The target is a DUF7693 domain-containing protein from Pseudomonas.

Target sequence: MTATAATVSAREAYQVLKDMALETRVISACAAADDTVSVETDGWRMVLLTQGTVLVGCQHCRSPDGRHGSLDSWQRYGTNPVALMSTWEHAQVERLLSVSQRQLHDTPV

Starting minibinder sequence: SDYIEEFLRLINSDPELKAAFRALMLEYEDLANASSFSEEAKAVTEPARRILREHGYDGFTDRQVWNGYWFFQADERAQ

Computed backbone of the complex, before any changes:
Amino acid sequence: MTATAATVSAREAYQVLKDMALETRVISACAAADDTVSVETDGWRMVLLTQGTVLVGCQHCRSPDGRHGSLDSWQRYGTNPVALMSTWEHAQVERLLSVSQRQLHDTPV
Amino acid sequence: SDYIEEFLRLINSDPELKAAFRALMLEYEDLANASSFSEEAKAVTEPARRILREHGYDGFTDRQVWNGYWFFQADERAQ
């Protein structure tokens, strides 16, 4: 996918992360795997990069309408979405990921 | 590098591989629709890896196959 209108921008992905921090978008699926946490919120799917409990990046995301964004794509344009987050937004999302992993991990299918 | 992009590009470039993954998605539909990362939800990884191997691909880890498949499902359902 190379068309500009067909991709998710870093600012768009950041807006989803900000909405999660504000809890105006609720995490509906969450799983950790090594240095990643996969999340679903409002039809968005994101693979977030972590170091321990610290959110360090967004590797890939998909919008509900089928557009994709990736760390490689965003770095060509100068930043990744997590770099746009405030200290408070970082702390909030990290907390919510921890809580969601506990709840969703322990829930039977 | 973004293995999810590589995974999706691979499957979308080969109609037989894509058809095999669509069939797999239907076979595991109830389990995958739970949106859970439980051991049952990961059961799709083994046959998905087998399909890839049959088409000459074995360069993805189990986690990468499962995450790639998760995005494949989303794309298919949006169509």

All structures and outcomes here are computed predictions, and none has been checked by experiment.

## Variant 1: Asp75Tyr

Binder Asp75, in helix 4, forms a salt bridge with target Arg62 and a hydrogen bond with target His68. Does Asp75Tyr reduce affinity?

Prediction: Yes, modelled affinity decreases. The variant cannot be placed reliably on the target, probably because neutral tyrosine cannot replace the charge pairing. The starting sequence remains the working design.

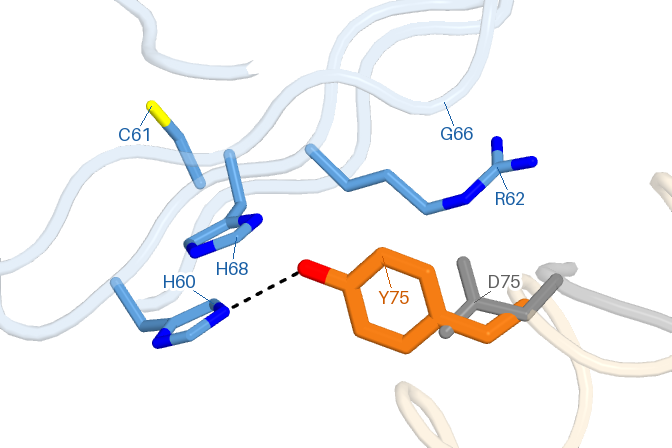
Asp75Tyr near target Arg62 and His68, with the old side chain gray, the new one orange and target residues blue. Dashes in these pictures mark polar contacts in a single prediction; the text goes by what most predictions agree on, which may be fewer bonds.

## Variant 2: Ile4Ser

Binder Ile4, in helix 1, rests against target Val47 and His60. In which direction does Ile4Ser shift affinity?

Prediction: Downward; computed affinity drops sharply. No dependable binding arrangement emerges. Small, polar serine presumably loses isoleucine's close hydrophobic fit.

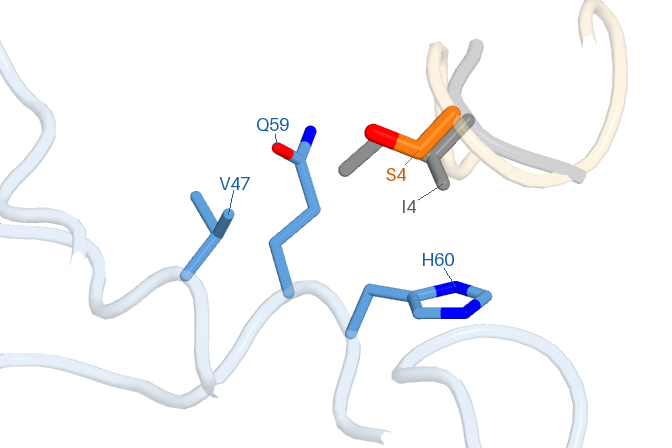
Ile4Ser overlaid on the working design's pose, beside target Val47, Gln59 and His60.

## Variant 3: Thr45Gly

Binder Thr45, in helix 3, has no lasting contact with the target. What happens to binding in the Thr45Gly variant?

Prediction: It is expected to go up. Glycine makes no steady contact either, but binder Phe71 now reaches target His68, and binder Gln73 hydrogen-bonds to target Arg45. The effect may be indirect, through an adjustment of the fold. Thr45Gly joins the working design.

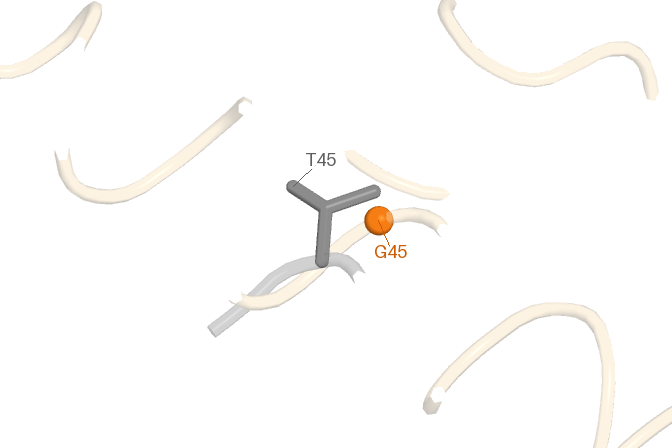
Thr45Gly, with no target residue near enough to draw.

## Variant 4: Ile4Tyr

Binder Ile4 lies against target Val47 and His60. Explain what Ile4Tyr does to binding.

Prediction: It severely impairs modelled binding, leaving the binder's placement uncertain. The large aromatic ring probably fits poorly in a space that suits isoleucine.

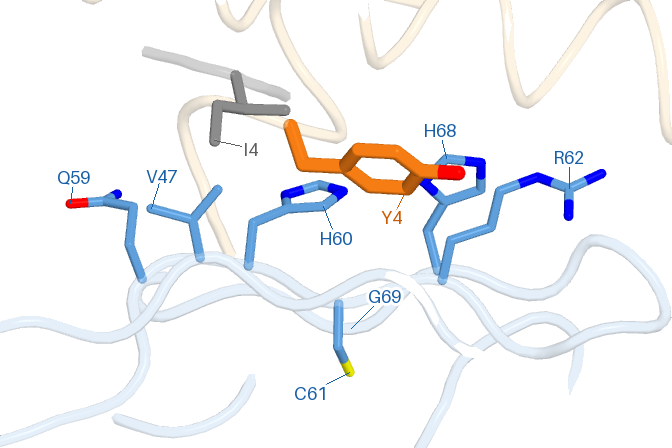
Ile4Tyr overlaid on the working design's pose, near target Val47, His60, Arg62 and His68.

## Variant 5: Ser1Ile

Ser1, at the binder's N-terminus, grazes target Gln59 and Asp72. Is Ser1Ile favourable or unfavourable for binding?

Prediction: Neither; it looks neutral in the model. Isoleucine only brushes Asp72, apparently burying little of its nonpolar surface. Ser1 stays.

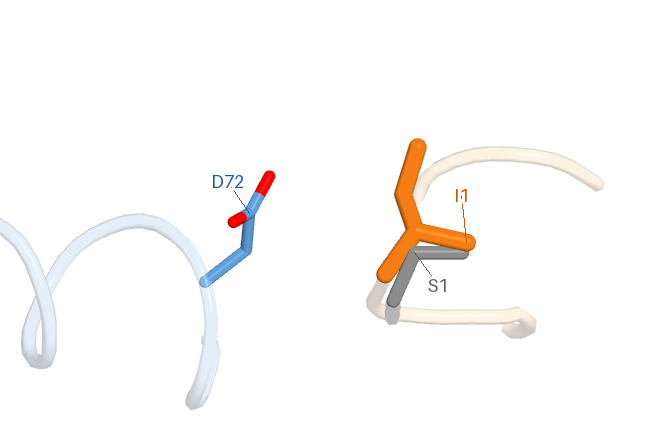
Ser1Ile beside target Asp72.

## Variant 6: Ser1Asn

Binder Ser1 has only marginal contact with target Gln59 and Asp72. Does Ser1Asn, a polar substitution, reduce affinity?

Prediction: No, predicted affinity is about steady. Asparagine skims Gln59, probably too lightly to matter, and is not kept.

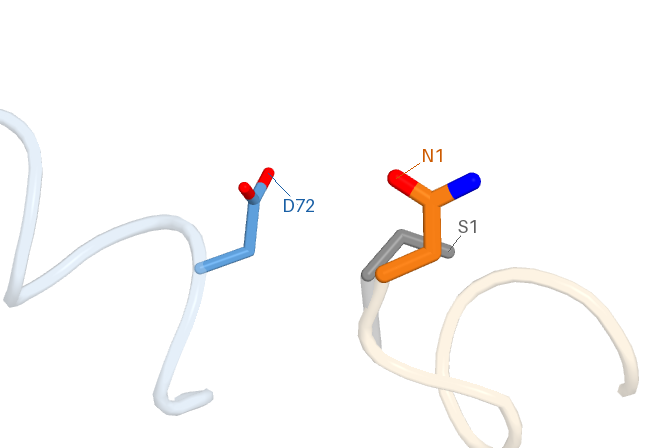
Ser1Asn beside target Asp72.

## Variant 7: Ile4Asn

Binder Ile4 meets Val47 and His60 on the target's strands. Predict the direction in which Ile4Asn shifts affinity.

Prediction: Downward; expected affinity falls steeply, with no well-defined complex. Asparagine is near isoleucine in size but polar, suggesting that size alone is insufficient here.

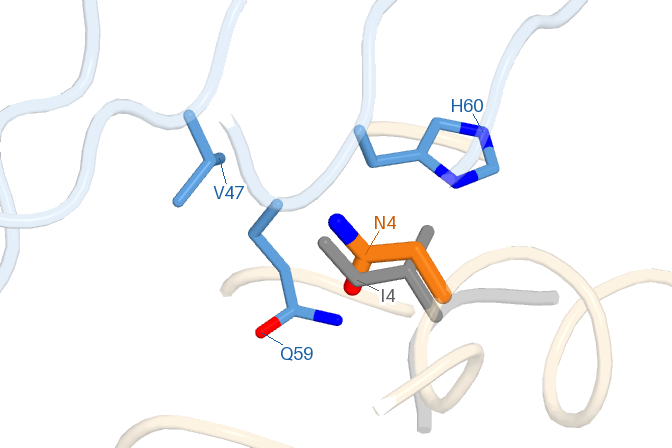
Ile4Asn overlaid on the working design's pose, beside target Val47, Gln59 and His60.

## Variant 8: Phe71Asn

Binder Phe71, in helix 4, nestles among target Arg45, Met46, Val47, His60, Cys61, Arg62 and His68. What happens to binding with Phe71Asn?

Prediction: Computed binding goes down greatly, and the binder has no clear docking position. A small amide probably cannot cover the broad patch beneath the phenyl ring.

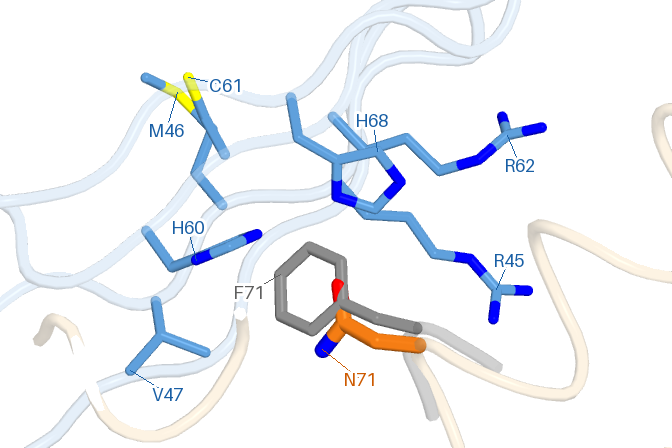
Phe71Asn overlaid on the working design's pose, among target Arg45, Val47, His60 and Arg62.

## Variant 9: Phe37Ser

Binder Phe37, in helix 3, presses against target Cys30, Ala31 and Ser38. Explain what Phe37Ser does to binding.

Prediction: It impairs predicted binding. Serine merely grazes target Ala32, and the binder shifts. Binder Asp2 and Glu5 lose hydrogen bonds to target Ser70, while Glu5 gains a salt bridge with target Arg62. The rearranged contacts apparently cannot make up for the lost hydrophobic packing.

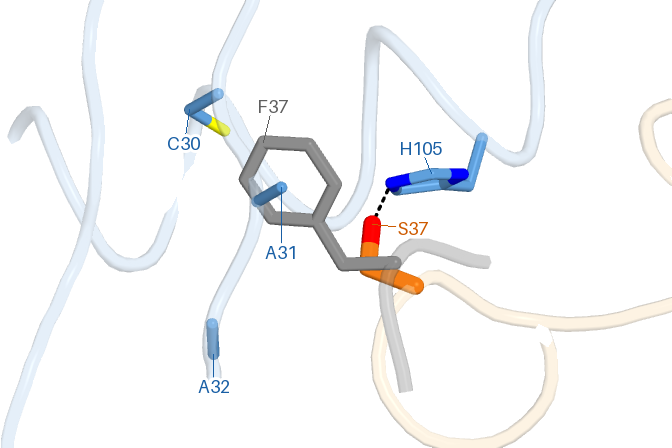
Phe37Ser, with the old binder overlaid on the new pose, near target Cys30, Ala31 and Ala32.

## Variant 10: Asp75Thr

Binder Asp75 pairs with target Arg62 and His68. State whether Asp75Thr is favourable or unfavourable.

Prediction: Strongly unfavourable for modelled binding, with no trustworthy arrangement of the complex. Threonine, like tyrosine, offers a hydroxyl but no charge, which points to the carboxylate as the important feature.

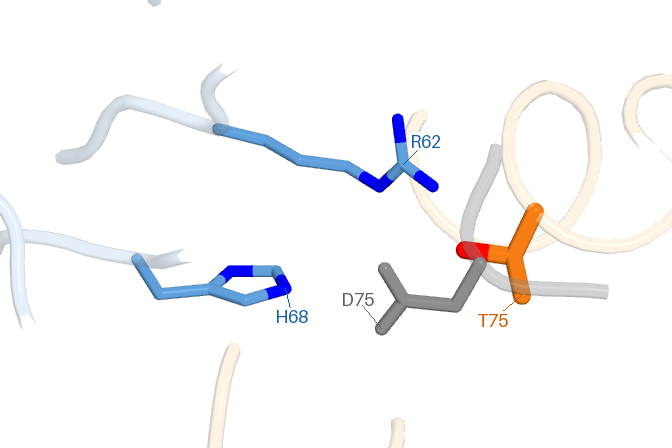
Asp75Thr beside target Arg62 and His68.

## Variant 11: Ser1Val

Binder Ser1 sits just within reach of target Gln59 and Asp72. Does Ser1Val reduce affinity?

Prediction: No, computed affinity holds roughly steady. Valine keeps both faint contacts, while binder Phe37 loses touch with target Cys30. This terminal side chain seems to matter little, and serine remains.

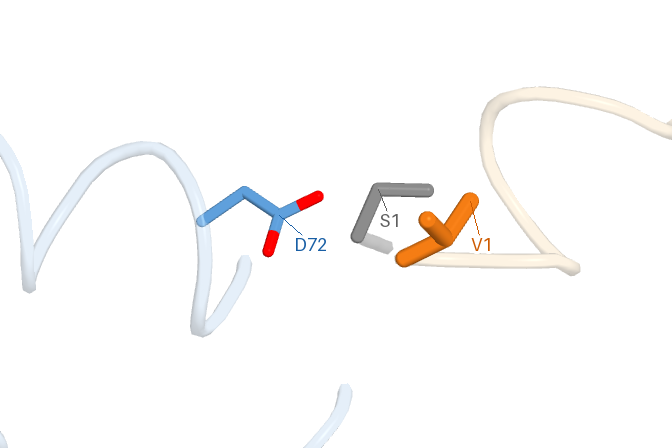
Ser1Val beside target Asp72.

## Variant 12: Glu5Leu

Binder Glu5, in helix 1, hydrogen-bonds to target Ser70 and lies near target Asp72. In which direction does Glu5Leu shift affinity?

Prediction: Upward; affinity is predicted to rise. Leucine lightly contacts target His60 and Ser70, and binder Ser1 gains a backbone hydrogen bond to target Gln59. Relief of the repulsion from Asp72 plausibly outweighs the lost hydrogen bond. Glu5Leu enters the working design.

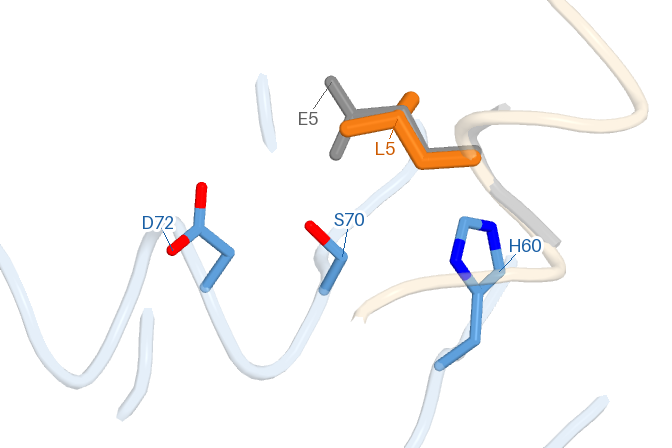
Glu5Leu near target His60, Ser70 and Asp72.

## Variant 13: Phe37Leu

Binder Phe37 now leans on target Ala31 and Ser38. What happens to binding in the Phe37Leu variant?

Prediction: Modelled binding goes up greatly. Leucine keeps the Ala31 contact, and the binder's own Ser38 settles against target Asp106. Unlike serine, leucine preserves hydrophobic packing, and being smaller than phenylalanine it may let its neighbour approach the target. The working design takes on Phe37Leu.

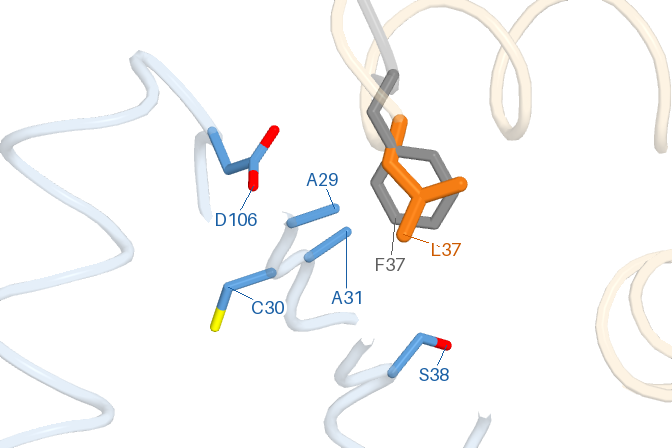
Phe37Leu near target Ala31, Ser38 and Asp106.

## Variant 14: Ser35Gly

Ser35, in a binder loop, makes no persistent target contact. Explain what Ser35Gly does to binding.

Prediction: It leaves expected binding essentially unchanged, perhaps because glycine does not engage the target either. Binder Ser38 loses its contacts with target Asp106 without evident cost, so these may not fully explain the gain from Phe37Leu. Ser35 is retained.

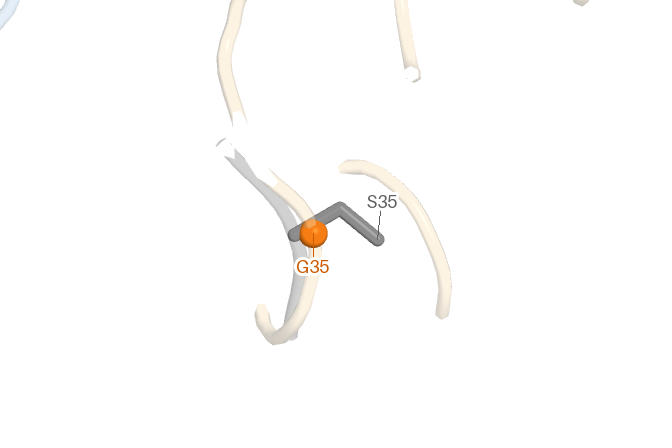
Ser35Gly, with no target residue near enough to draw.

## Variant 15: Asn67Ile

Binder Asn67, in helix 4, sits against target Val47. Is Asn67Ile favourable or unfavourable?

Prediction: Highly unfavourable for computed binding. Isoleucine hardly reaches Val47. Binder Leu5 and Leu37 gain packing, but binder Ser1 and Ile4 lose contacts with target Gln59, and binder Asp2 loses a hydrogen bond to the backbone of target Asp72. The beta-branched side chain may disturb how the binder sits.

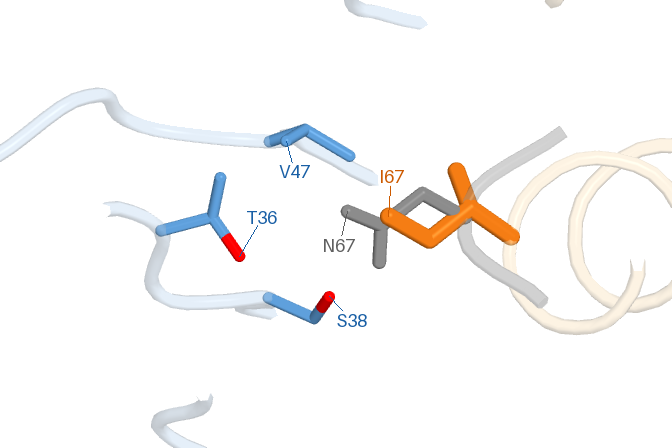
Asn67Ile near target Thr36, Ser38 and Val47.

## Variant 16: Val44Ile

Binder Val44, in helix 3, has no stable contact with the target. Does Val44Ile reduce affinity?

Prediction: No, modelled affinity stays about level. Isoleucine also remains off the interface. Binder Leu37 gains contact with target Ala29 while binder Ser38 loses its backbone hydrogen bond to target Asp106, changes that may cancel. Val44 stays.

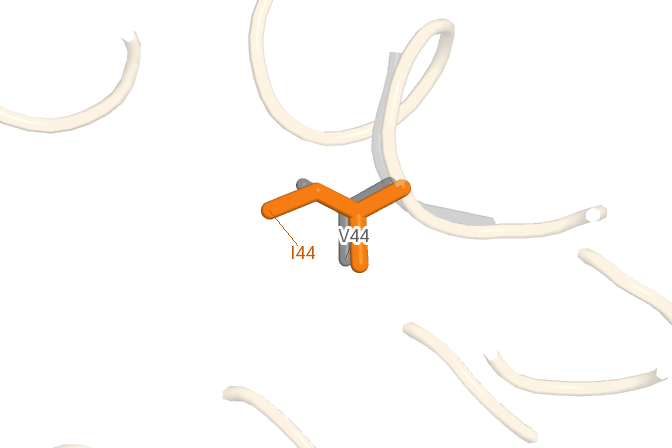
Val44Ile, with no target residue near enough to draw.

## Variant 17: Ile4Leu

Binder Ile4 now contacts target Val47, Gln59 and His60. Predict the direction in which Ile4Leu shifts affinity.

Prediction: Downward; predicted affinity drops sharply, and no reliable bound structure results. Leucine matches isoleucine in size and hydrophobicity but branches differently, so exact shape probably matters here.

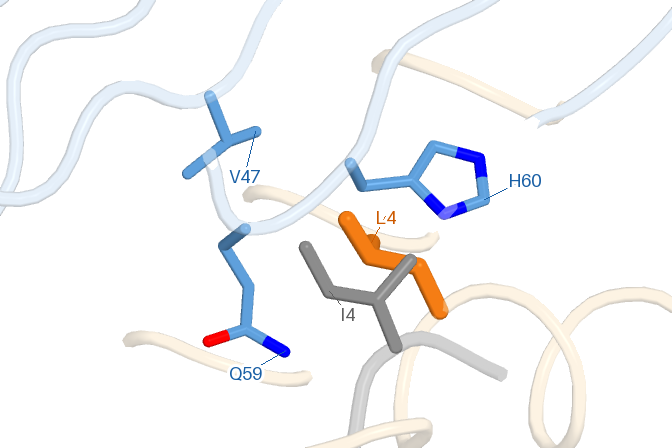
Ile4Leu beside target Val47, Gln59 and His60.

## What the predictions favour

The best design carries Thr45Gly, Glu5Leu and Phe37Leu, and is predicted to bind far better than the starting minibinder.

Final sequence: SDYILEFLRLINSDPELKAAFRALMLEYEDLANASSLSEEAKAVGEPARRILREHGYDGFTDRQVWNGYWFFQADERAQ

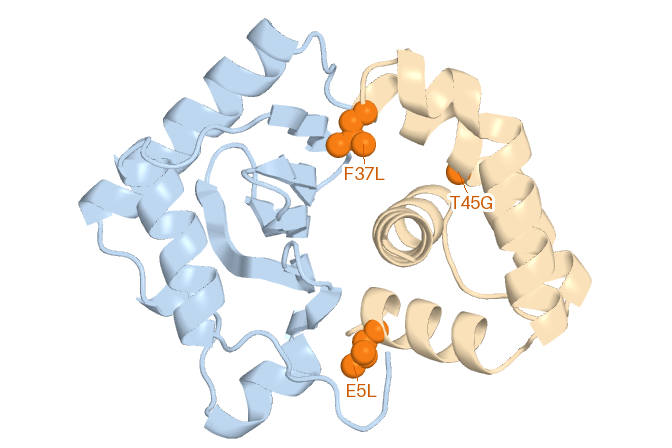
The final complex, with the target pale blue, the binder pale orange and side chains that differ from the start as orange spheres.

The predictions favour a binder anchored on the target's strands by Ile4, Phe71 and Asp75. Position 4 calls for isoleucine against target Val47 and His60, since polar, aromatic and even isomeric replacements fare badly. Position 71 suits a broad hydrophobic ring, and position 75 a negative charge facing target Arg62 and His68. Binder Trp70 also packs on the strands, though no variant tests it.

At binder position 37, leucine is favoured over both the larger phenylalanine and the small, polar serine. Asparagine is preferred to isoleucine at 67, and glycine to threonine at 45, apparently for indirect reasons. The substitutions tried at 1, 35 and 44 make little difference.

The predictions argue against putting polar residues at the hydrophobic anchors, removing the charge at 75, or leaving an acidic side chain at position 5 beside target Asp72.